# Editing an antibody against a peptidase propeptide domain-containing protein

Our target was a peptidase propeptide domain-containing protein from Pseudomonadota, or possibly one domain of it: MIDNDTALEIARKRAEENGWPFGEPVWIEYRPGWLGRSGRFEIETSAGMLGSKSLFEIDAATGQILSAAYIPR

We began with this antibody Fv: VH: QVQLLESGGKLVKPGGSLRLSCAASGFTFSKYPMIWIRQAPGKGLEWISYIWGLSGAAIYADSLMGRFTISRDNAKNSLYLQMNSLRTEDTAVYYCARVGRYNDGNKMLLVGLEHWGQGTLVTVSS VL: DIVMTQSPLSLPVTPGEPASISCRSSQSLVFRRDLNMLEWYLQKPGQSPQLLIYLASKRASGVPDRFSGSGSGTDFTLKISRVEAEDAGVYYCMQSMQYPFTFGGGTKVEIK

The two are predicted to dock like this:
């Protein structure tokens, strides 16, 4: 299982590739798995733009990005 | 015990360059984003730049316009600020600071400037 | 940039009396519906700033309970229930909601 810091770096790299802002404030929450499914990290940052945010879900076992979105204001 | 110690501040002429260092101890340096803040004599506080712990990715105040570069060496527990094309307006005490890392159960938030160094004085004068 | 406005600029206080400092932001500092991205710092004479309050209301480690923070959105208050001589210095609020992080102009607390 990857740690918070590894998950944050995966998300930051994806934000960089997509041209999305990534920076403080940064929230990360581990959500445990269900019925043998691996858990995931949920990451939210609102850096860069007023009211905008970048959102990520990352598989806790593999580091695979399960979802990534930028939500403008 | 968390300790941050800045060094390298001195008198330089306008147009010159200077590199500041911040030595960190008492914590796992790579886990913490780091920040430079400055304070002109008799003035308030100004945020300069932010650097991520693991990757070293950086964010800068627009007012610096590429004149300053933040970097870190996690193997040496050290943070740096390279300052170029210095102006008299850059005269200030420069502080390094560690961002707070707060855990609550399955959640973590990076927030605030939890620990500050003692500062190093940079004077830019002809 | 988010503008942070502090009042008063100067606050002379008799030891043992309460003190109250106001900070307003030009934009909401709310993150994830209920986290207020505001900090309070104290810079004692000749010293570097030290963190007092984060998330508008939470005391940093080692900060005495006579310090309390309150407020939400755009209006925030730092209170000192009974001022002591060691509380003298300049108090700054800072927003950590978006870059660049910005500080209020400061409130100088003097012990009379």
């Amino acid at each position: 299982m990857i740690d918070n810091d590894t998950a944050l770096e995966i998300a930051r790299k994806r934000a960089e590739e997509n041209g999305w802002p990534f920076g403080e404030p940064v929230w990360i929450e581990y959500r445990p798995g269900w019925l043998g499914r691996s858990g995931r990290f949920e990451i939210e940052t609102s850096a860069g733009m007023l009211g905008s945010k970048s959102l990520f879900e990352i598989d806790a076992a593999t580091g695979q990005i399960l979802s990534a979105a930028y939500i403008p204001r | 015990q968390v300790q941050l110690l800045e060094s390298g501040g001195k008198l330089v002429k306008p147009g010159g360059s200077l590199r500041l260092s911040c030595a960190a101890s008492g914590f796992t340096f790579s886990k913490y984003p780091m920040i430079w803040i400055r304070q002109a004599p008799g003035k308030g506080l100004e945020w300069i730049s932010y650097i991520w712990g693991l990757s070293g990715a950086a964010i800068y105040a627009d007012s610096l316009m590429g004149r300053f570069t933040i970097s870190r060496d996690n193997a040496k527990n050290s943070l740096y600020l390279q300052m170029n094309s210095l102006r008299t307006e850059d005269t200030a005490v420069y502080y390094c600071a560690r961002v707070g890392r707060y855990n609550d159960g399955n959640k973590m938030l990076l927030v605030g400037l939890e620990h500050w160094g003692q500062g190093t004085l940079v004077t830019v004068s002809s | 940039d988010i503008v942070m406005t502090q009042s008063p600029l100067s606050l002379p206080v008799t030891p043992g009396e309460p003190a109250s400092i106001s900070c307003r932001s030009s934009q909401s500092l709310v993150f994830r519906r209920d986290l207020n991205m505001l900090e309070w710092y104290l810079q004692k004479p000749g010293q570097s700033p030290q963190l007092l309050i984060y998330l508008a209301s939470k005391r940093a480690s080692g900060v005495p309970d006579r310090f309390s923070g309150s407020g939400s959105g755009t209006d925030f208050t730092l209170k000192i229930s009974r001022v002591e001589a060691e509380d003298a210095g300049v108090y700054y609020c800072m927003q950590s909601m978006q870059y660049p992080f910005t500080f209020g102009g400061g409130t100088k607390v003097e012990i009379k």

The site combined a target helix bearing D5, E9 and R12 with a stretch of loop and strand from F22 to P32, plus nearby E44 and S46. I'll mark antibody residues HC or LC, for heavy or light chain; unmarked residues are the target's, and numbering is sequential along each chain. All structures and binding changes here were computed, not measured. A script made each candidate by editing the best design so far, the parent sequence.

## 1. HC Y50F, HC R101Y, HC V111I and LC L35F

At the start, HC Y50 lay against E24, HC V111 grazed it, HC R101 formed a salt bridge with D5, and LC L35 touched W27. With all four replaced, the candidate scored far below the parent sequence. It could not be placed reliably on the target, so its contacts were unknown. Losing the charge opposite D5 was one possible cause.

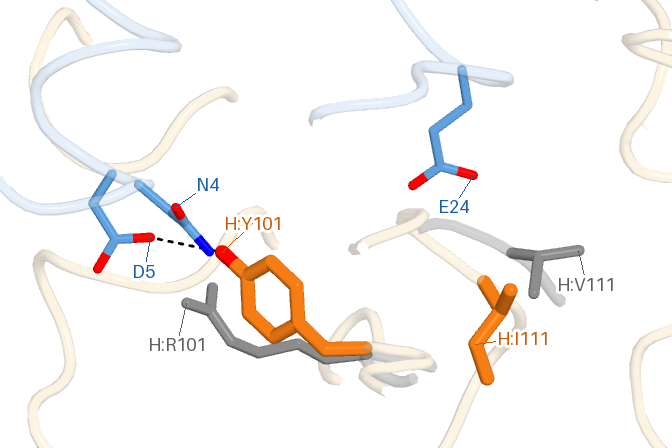
HC R101Y and HC V111I, with old side chains in gray, new ones in orange, and target residues N4, D5 and E24 in blue. Dashes in these pictures mark polar contacts in a single prediction; the text counts only contacts that most of the models share.

## 2. HC N106W

In CDR-H3, HC N106 rested against Y30, and their backbones were hydrogen bonded. Predicted affinity rose with tryptophan, and this became the parent sequence. HC W106 kept those contacts and also reached P32. Covering the proline with a broad ring may have helped, although contacts around V26 shifted too.

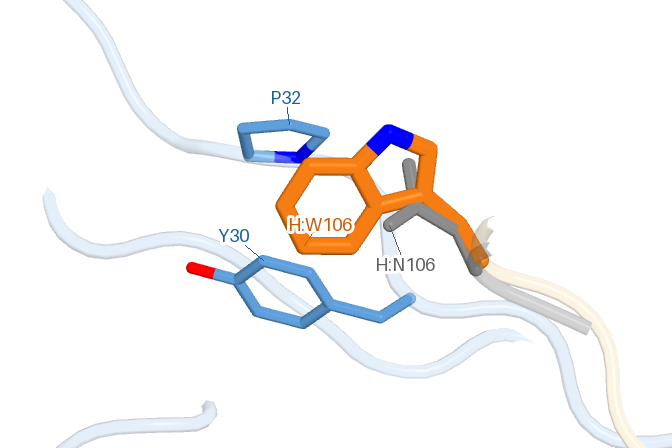
HC N106W beside target residues Y30 and P32.

## 3. HC D104K

This edit reversed the charge of a CDR-H3 residue that had no lasting contact with the target. It was expected to hurt. Lysine found no partner either, while other contacts rearranged and HC Y50 lost a hydrogen bond to E24. The effect may have been indirect, through the loop's shape.

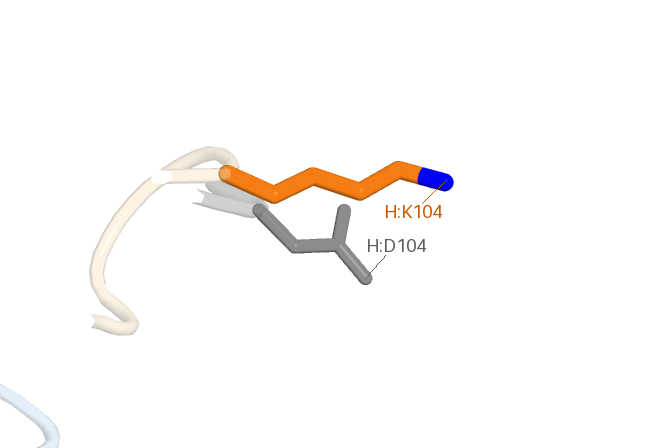
HC D104K, with no target residue near enough to draw.

## 4. LC F101Y

LC F101, in CDR-L3, sat against E24, and tyrosine added just a hydroxyl. Predicted affinity fell. The new ring only brushed E24, and LC Y99 and HC W52 lost close contact with E24 and G23, respectively. Perhaps this corner had little room for the extra group.

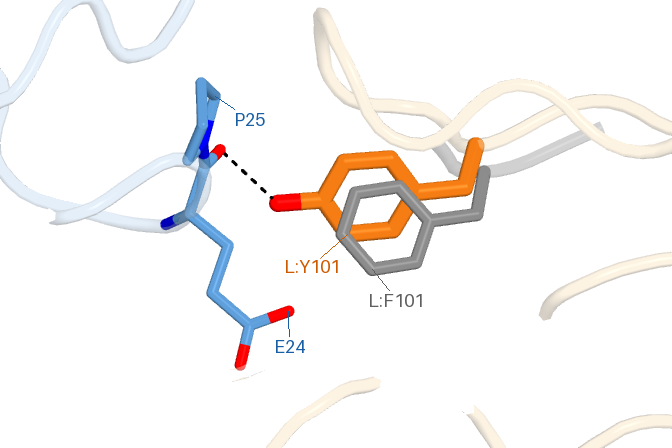
LC F101Y with target residues E24 and P25.

## 5. HC L54D

Over at the helix, HC L54 of CDR-H2 touched D5 and E9. With aspartate, predicted affinity was far lower. The new carboxylate sat close to E9, and neighboring HC S55 lost a hydrogen bond to that glutamate. Repulsion between like charges was the likely reason.

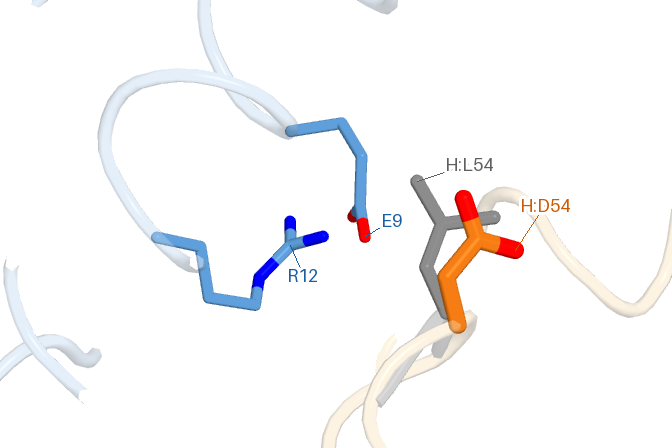
HC L54D near target residues E9 and R12, with the old binder overlaid on the new pose.

## 6. HC Y50F, HC L54W, HC L110N and LC L35G

Beforehand, HC Y50 hydrogen bonded to E24, HC L54 touched D5 and E9, HC L110 lay across E24 and V26, and LC L35 met W27. This candidate was expected to be a much weaker binder.

HC W54 reached L8, E9 and R12, but HC S55 lost hydrogen bonds to the helix. HC F50 could no longer hydrogen bond to E24; HC N110 did, but left V26, and LC G35 gave up W27. Any of these losses could have contributed.

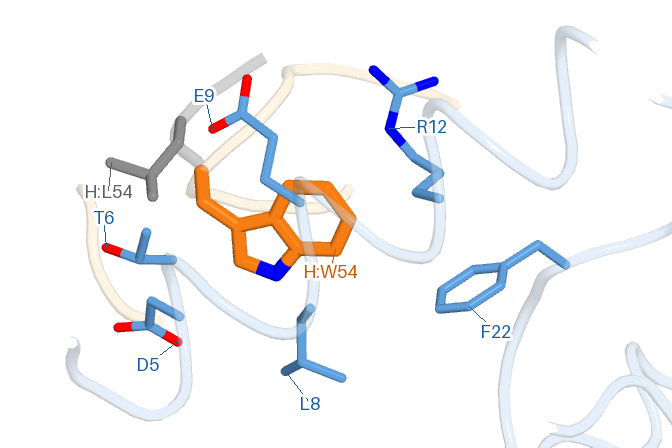
HC L54W among target residues including D5, L8, E9 and R12.

## 7. HC V99N

At the base of CDR-H3, HC V99 only grazed E24. Asparagine left predicted affinity about the same, and the edit was not kept. The amide did form a hydrogen bond to E24, but that may only have repaid the cost of taking polar groups out of water.

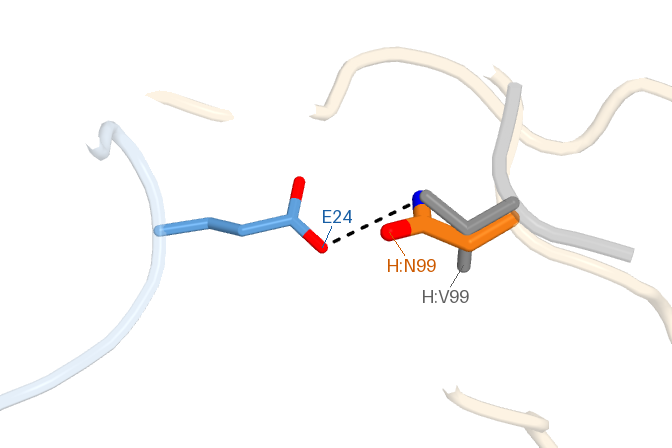
HC V99N next to target residue E24.

## 8. HC V99R

The same valine, on the fringe of E24, now became arginine. This candidate scored above the parent sequence and replaced it. HC R99 lay along E24 and formed a salt bridge with it. Since neutral asparagine had made no difference, the gain probably came from positive charge, longer reach, or both.

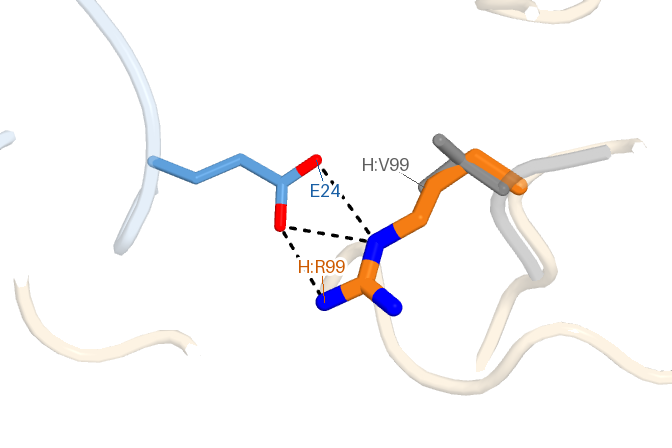
HC V99R next to target residue E24.

## 9. HC W106N

HC W106, which touched Y30 and P32, went back to asparagine. The candidate scored about level with the parent sequence, so tryptophan stayed. Asparagine lost P32 but kept the backbone pairing and added a hydrogen bond to the backbone of Y30. That bond, absent at the start, might explain why tryptophan no longer had an advantage.

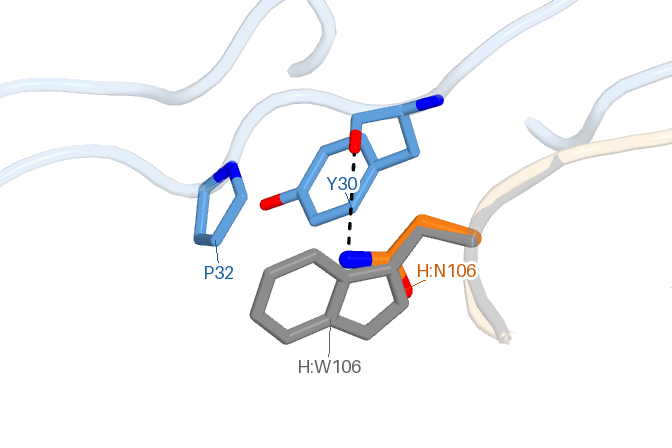
HC W106N beside target residues Y30 and P32.

## 10. HC L110V

In CDR-H3, HC L110 spanned E24 and V26. Shortening it to valine was expected to hurt. Valine still touched both, but HC R99 no longer fitted closely against E24, although its salt bridge survived. Leucine may have helped to hold that arrangement together.

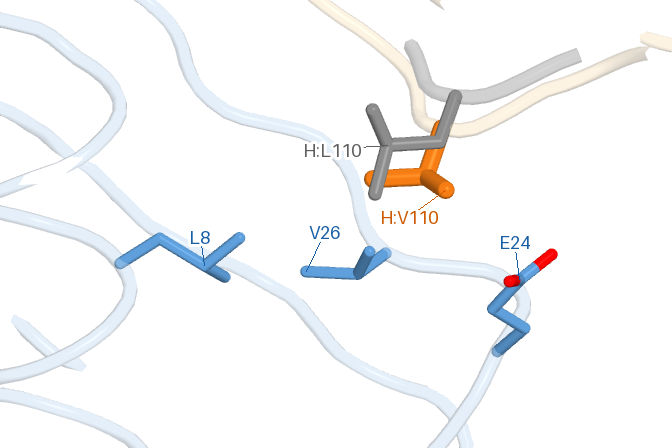
HC L110V with target residues L8, E24 and V26.

## 11. HC Y50H, HC L110Q, LC F31Y and LC Y99P

HC Y50, HC L110 and LC Y99 all contacted E24, the last through a hydrogen bond to its backbone, while LC F31 in CDR-L1 covered P25, V26, W27 and S46. Predicted affinity fell sharply.

HC H50 and HC Q110 retained their predecessors' contacts, and the glutamine also bonded to the backbone of V26. However, LC Y31 lost V26 and S46, and LC P99 scarcely reached E24. A looser light chain or a polar residue against V26 might have been responsible; the edits could not be separated.

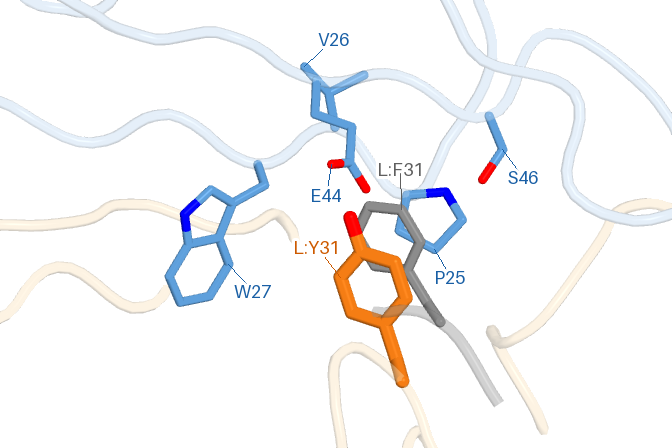
LC F31Y among target residues P25, V26, W27, E44 and S46.

## 12. HC R101K, HC Y102D, HC W106N and HC K107R

These edits all lay in CDR-H3. HC R101 paired with D5, HC Y102 had no regular partner, HC W106 touched Y30 and P32, and HC K107 lay against W27 and E29. Predicted affinity was higher, and all four edits entered the parent sequence.

HC K101 kept the salt bridge, HC D102 stayed unengaged, HC R107 kept the same neighbors, and HC N106 again traded P32 for a hydrogen bond to Y30's backbone. That trade alone had been neutral, so the contacts did not explain the gain.

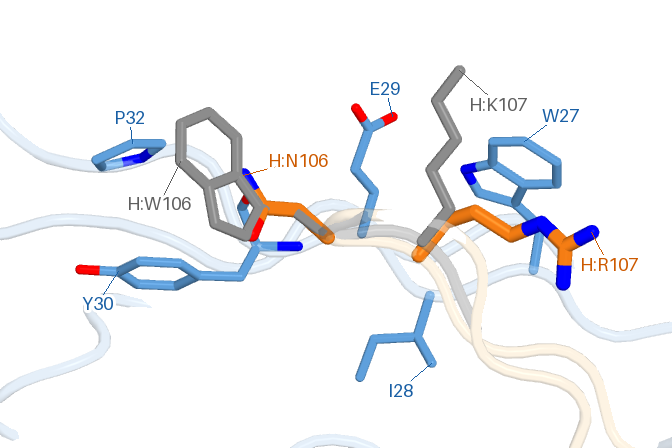
HC W106N and HC K107R along target residues W27 to Y30 and P32.

## 13. HC L54G

Glycine removed the side chain that rested on D5 and E9. Predicted affinity was essentially unchanged, and the parent sequence kept leucine. HC G54 hardly reached E9, and HC M108 lost close contact with I28. Leucine thus seemed dispensable, suggesting that aspartate had hurt through its charge.

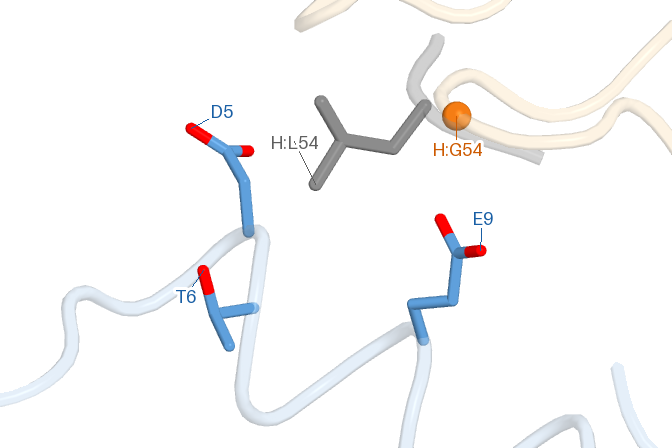
HC L54G near target residues D5, T6 and E9.

## 14. HC W52E

HC W52, in CDR-H2, lay across R12, F22 and G23. The glutamate candidate scored below the parent sequence. It gained a salt bridge to R12 but lost F22 and G23, and HC S55 lost a hydrogen bond to E9. The charge pair apparently could not replace a broad aromatic surface.

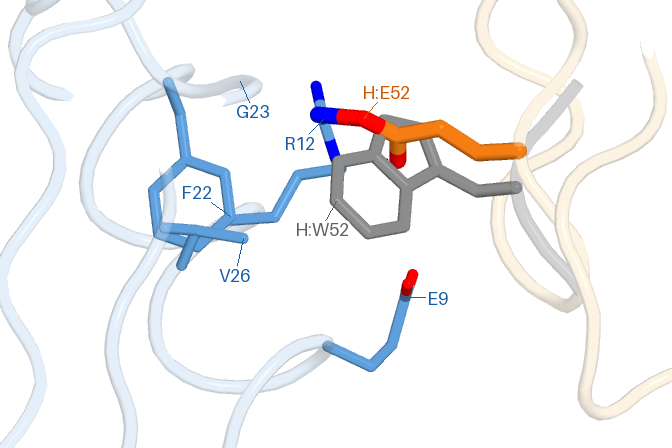
HC W52E with target residues including R12, F22 and G23.

## 15. LC Y99D

In CDR-L3, LC Y99 touched G23 and E24 and hydrogen bonded to the E24 backbone. With aspartate, predicted affinity held about steady, and the edit was not carried forward. LC D99 made no persistent contact, while HC S55 settled against E9. The tyrosine may have contributed less than its contacts implied.

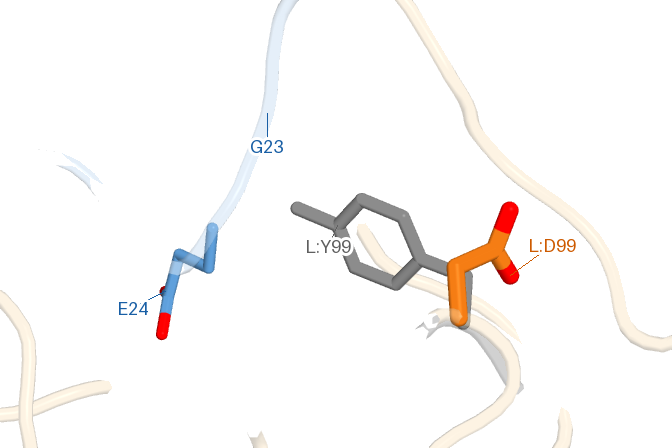
LC Y99D beside target residues G23 and E24.

## 16. HC W52L

Here the tryptophan covering R12, F22 and G23 became a smaller hydrophobic residue. This candidate was expected to be a weaker binder. Leucine reached only R12. Like glutamate, it left F22 and G23 uncovered, which suggested that the ring's size and shape mattered.

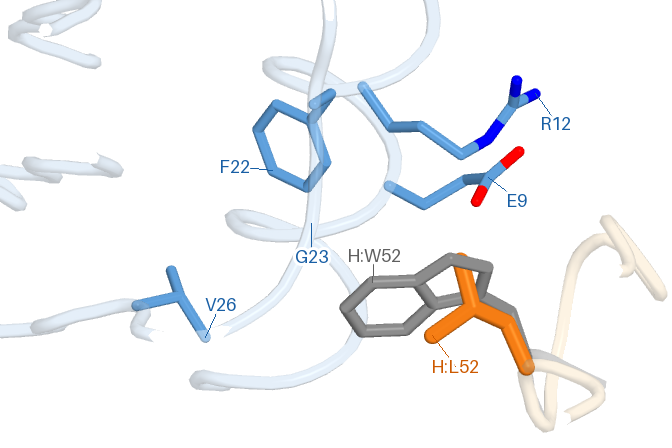
HC W52L with target residues including R12, F22 and G23.

## 17. HC K31H, HC R99Q, HC K101L and HC N106S

HC K31 of CDR-H1, HC R99 and HC K101 formed salt bridges with D3, E24 and D5, respectively, and HC N106 bonded to Y30. The candidate scored far below the parent sequence. No trustworthy bound structure emerged. Stripping so much positive charge from an acidic interface was a plausible cause, though no single edit could be blamed.

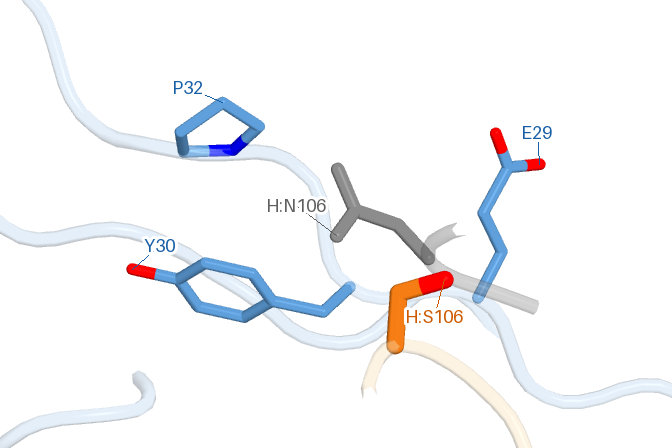
HC N106S near target residues E29, Y30 and P32.

## 18. HC L110V

HC L110 still lay over E24 and V26 when valine was tried in the newer parent sequence. Predicted affinity was lower again. Valine kept both neighbors, and HC R99 once more lost its close fit with E24, consistent with a supporting role for leucine.

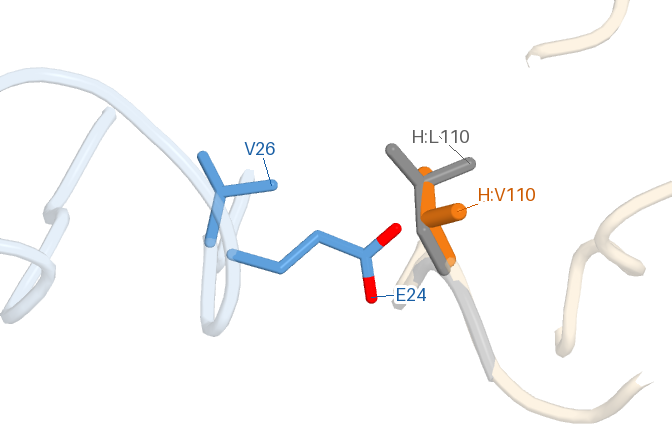
HC L110V with target residues E24 and V26.

## What the predictions favored

The best design overall was candidate 12: VH: QVQLLESGGKLVKPGGSLRLSCAASGFTFSKYPMIWIRQAPGKGLEWISYIWGLSGAAIYADSLMGRFTISRDNAKNSLYLQMNSLRTEDTAVYYCARRGKDNDGNRMLLVGLEHWGQGTLVTVSS VL: DIVMTQSPLSLPVTPGEPASISCRSSQSLVFRRDLNMLEWYLQKPGQSPQLLIYLASKRASGVPDRFSGSGSGTDFTLKISRVEAEDAGVYYCMQSMQYPFTFGGGTKVEIK

It carried HC V99R, HC R101K, HC Y102D and HC K107R, with HC N106 restored. Its predicted affinity was far higher than the starting design's, and its interface was modelled with confidence.

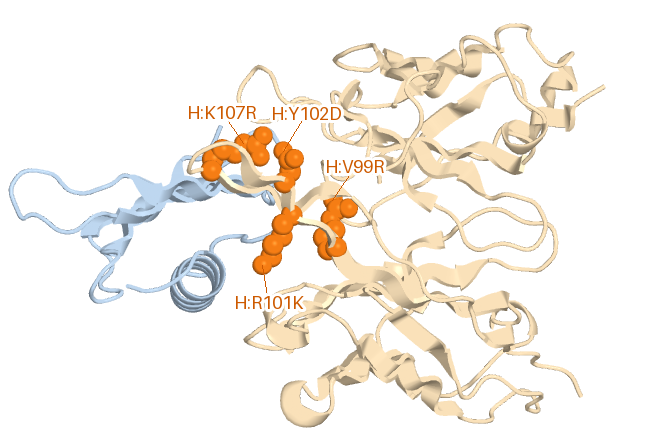
The whole final complex, with the target in pale blue, the binder in pale orange, and side chains that differ from the start as orange spheres.

So what did this target want? First, the predictions favored positive charge placed opposite its acidic residues. Arginine at HC 99, facing E24, was the clearest case. HC K31 and HC K101 paired with D3 and D5, although neither was tested alone.

Second, they favored a large aromatic residue at HC 52, over R12, F22 and G23, and leucine over valine at HC 110. The best design also kept backbone pairing from HC 106 and HC M108 to Y30 and I28, with either asparagine or tryptophan serving at HC 106, and the contacts of LC F31, LC R32 and LC L35 around W27. HC 54 tolerated glycine, and LC 99 tolerated aspartate.

Finally, the predictions argued against aspartate at HC 54 beside E9, tyrosine in place of LC F101, lysine at HC 104 where it had no partner, and giving up the heavy chain's salt bridges together.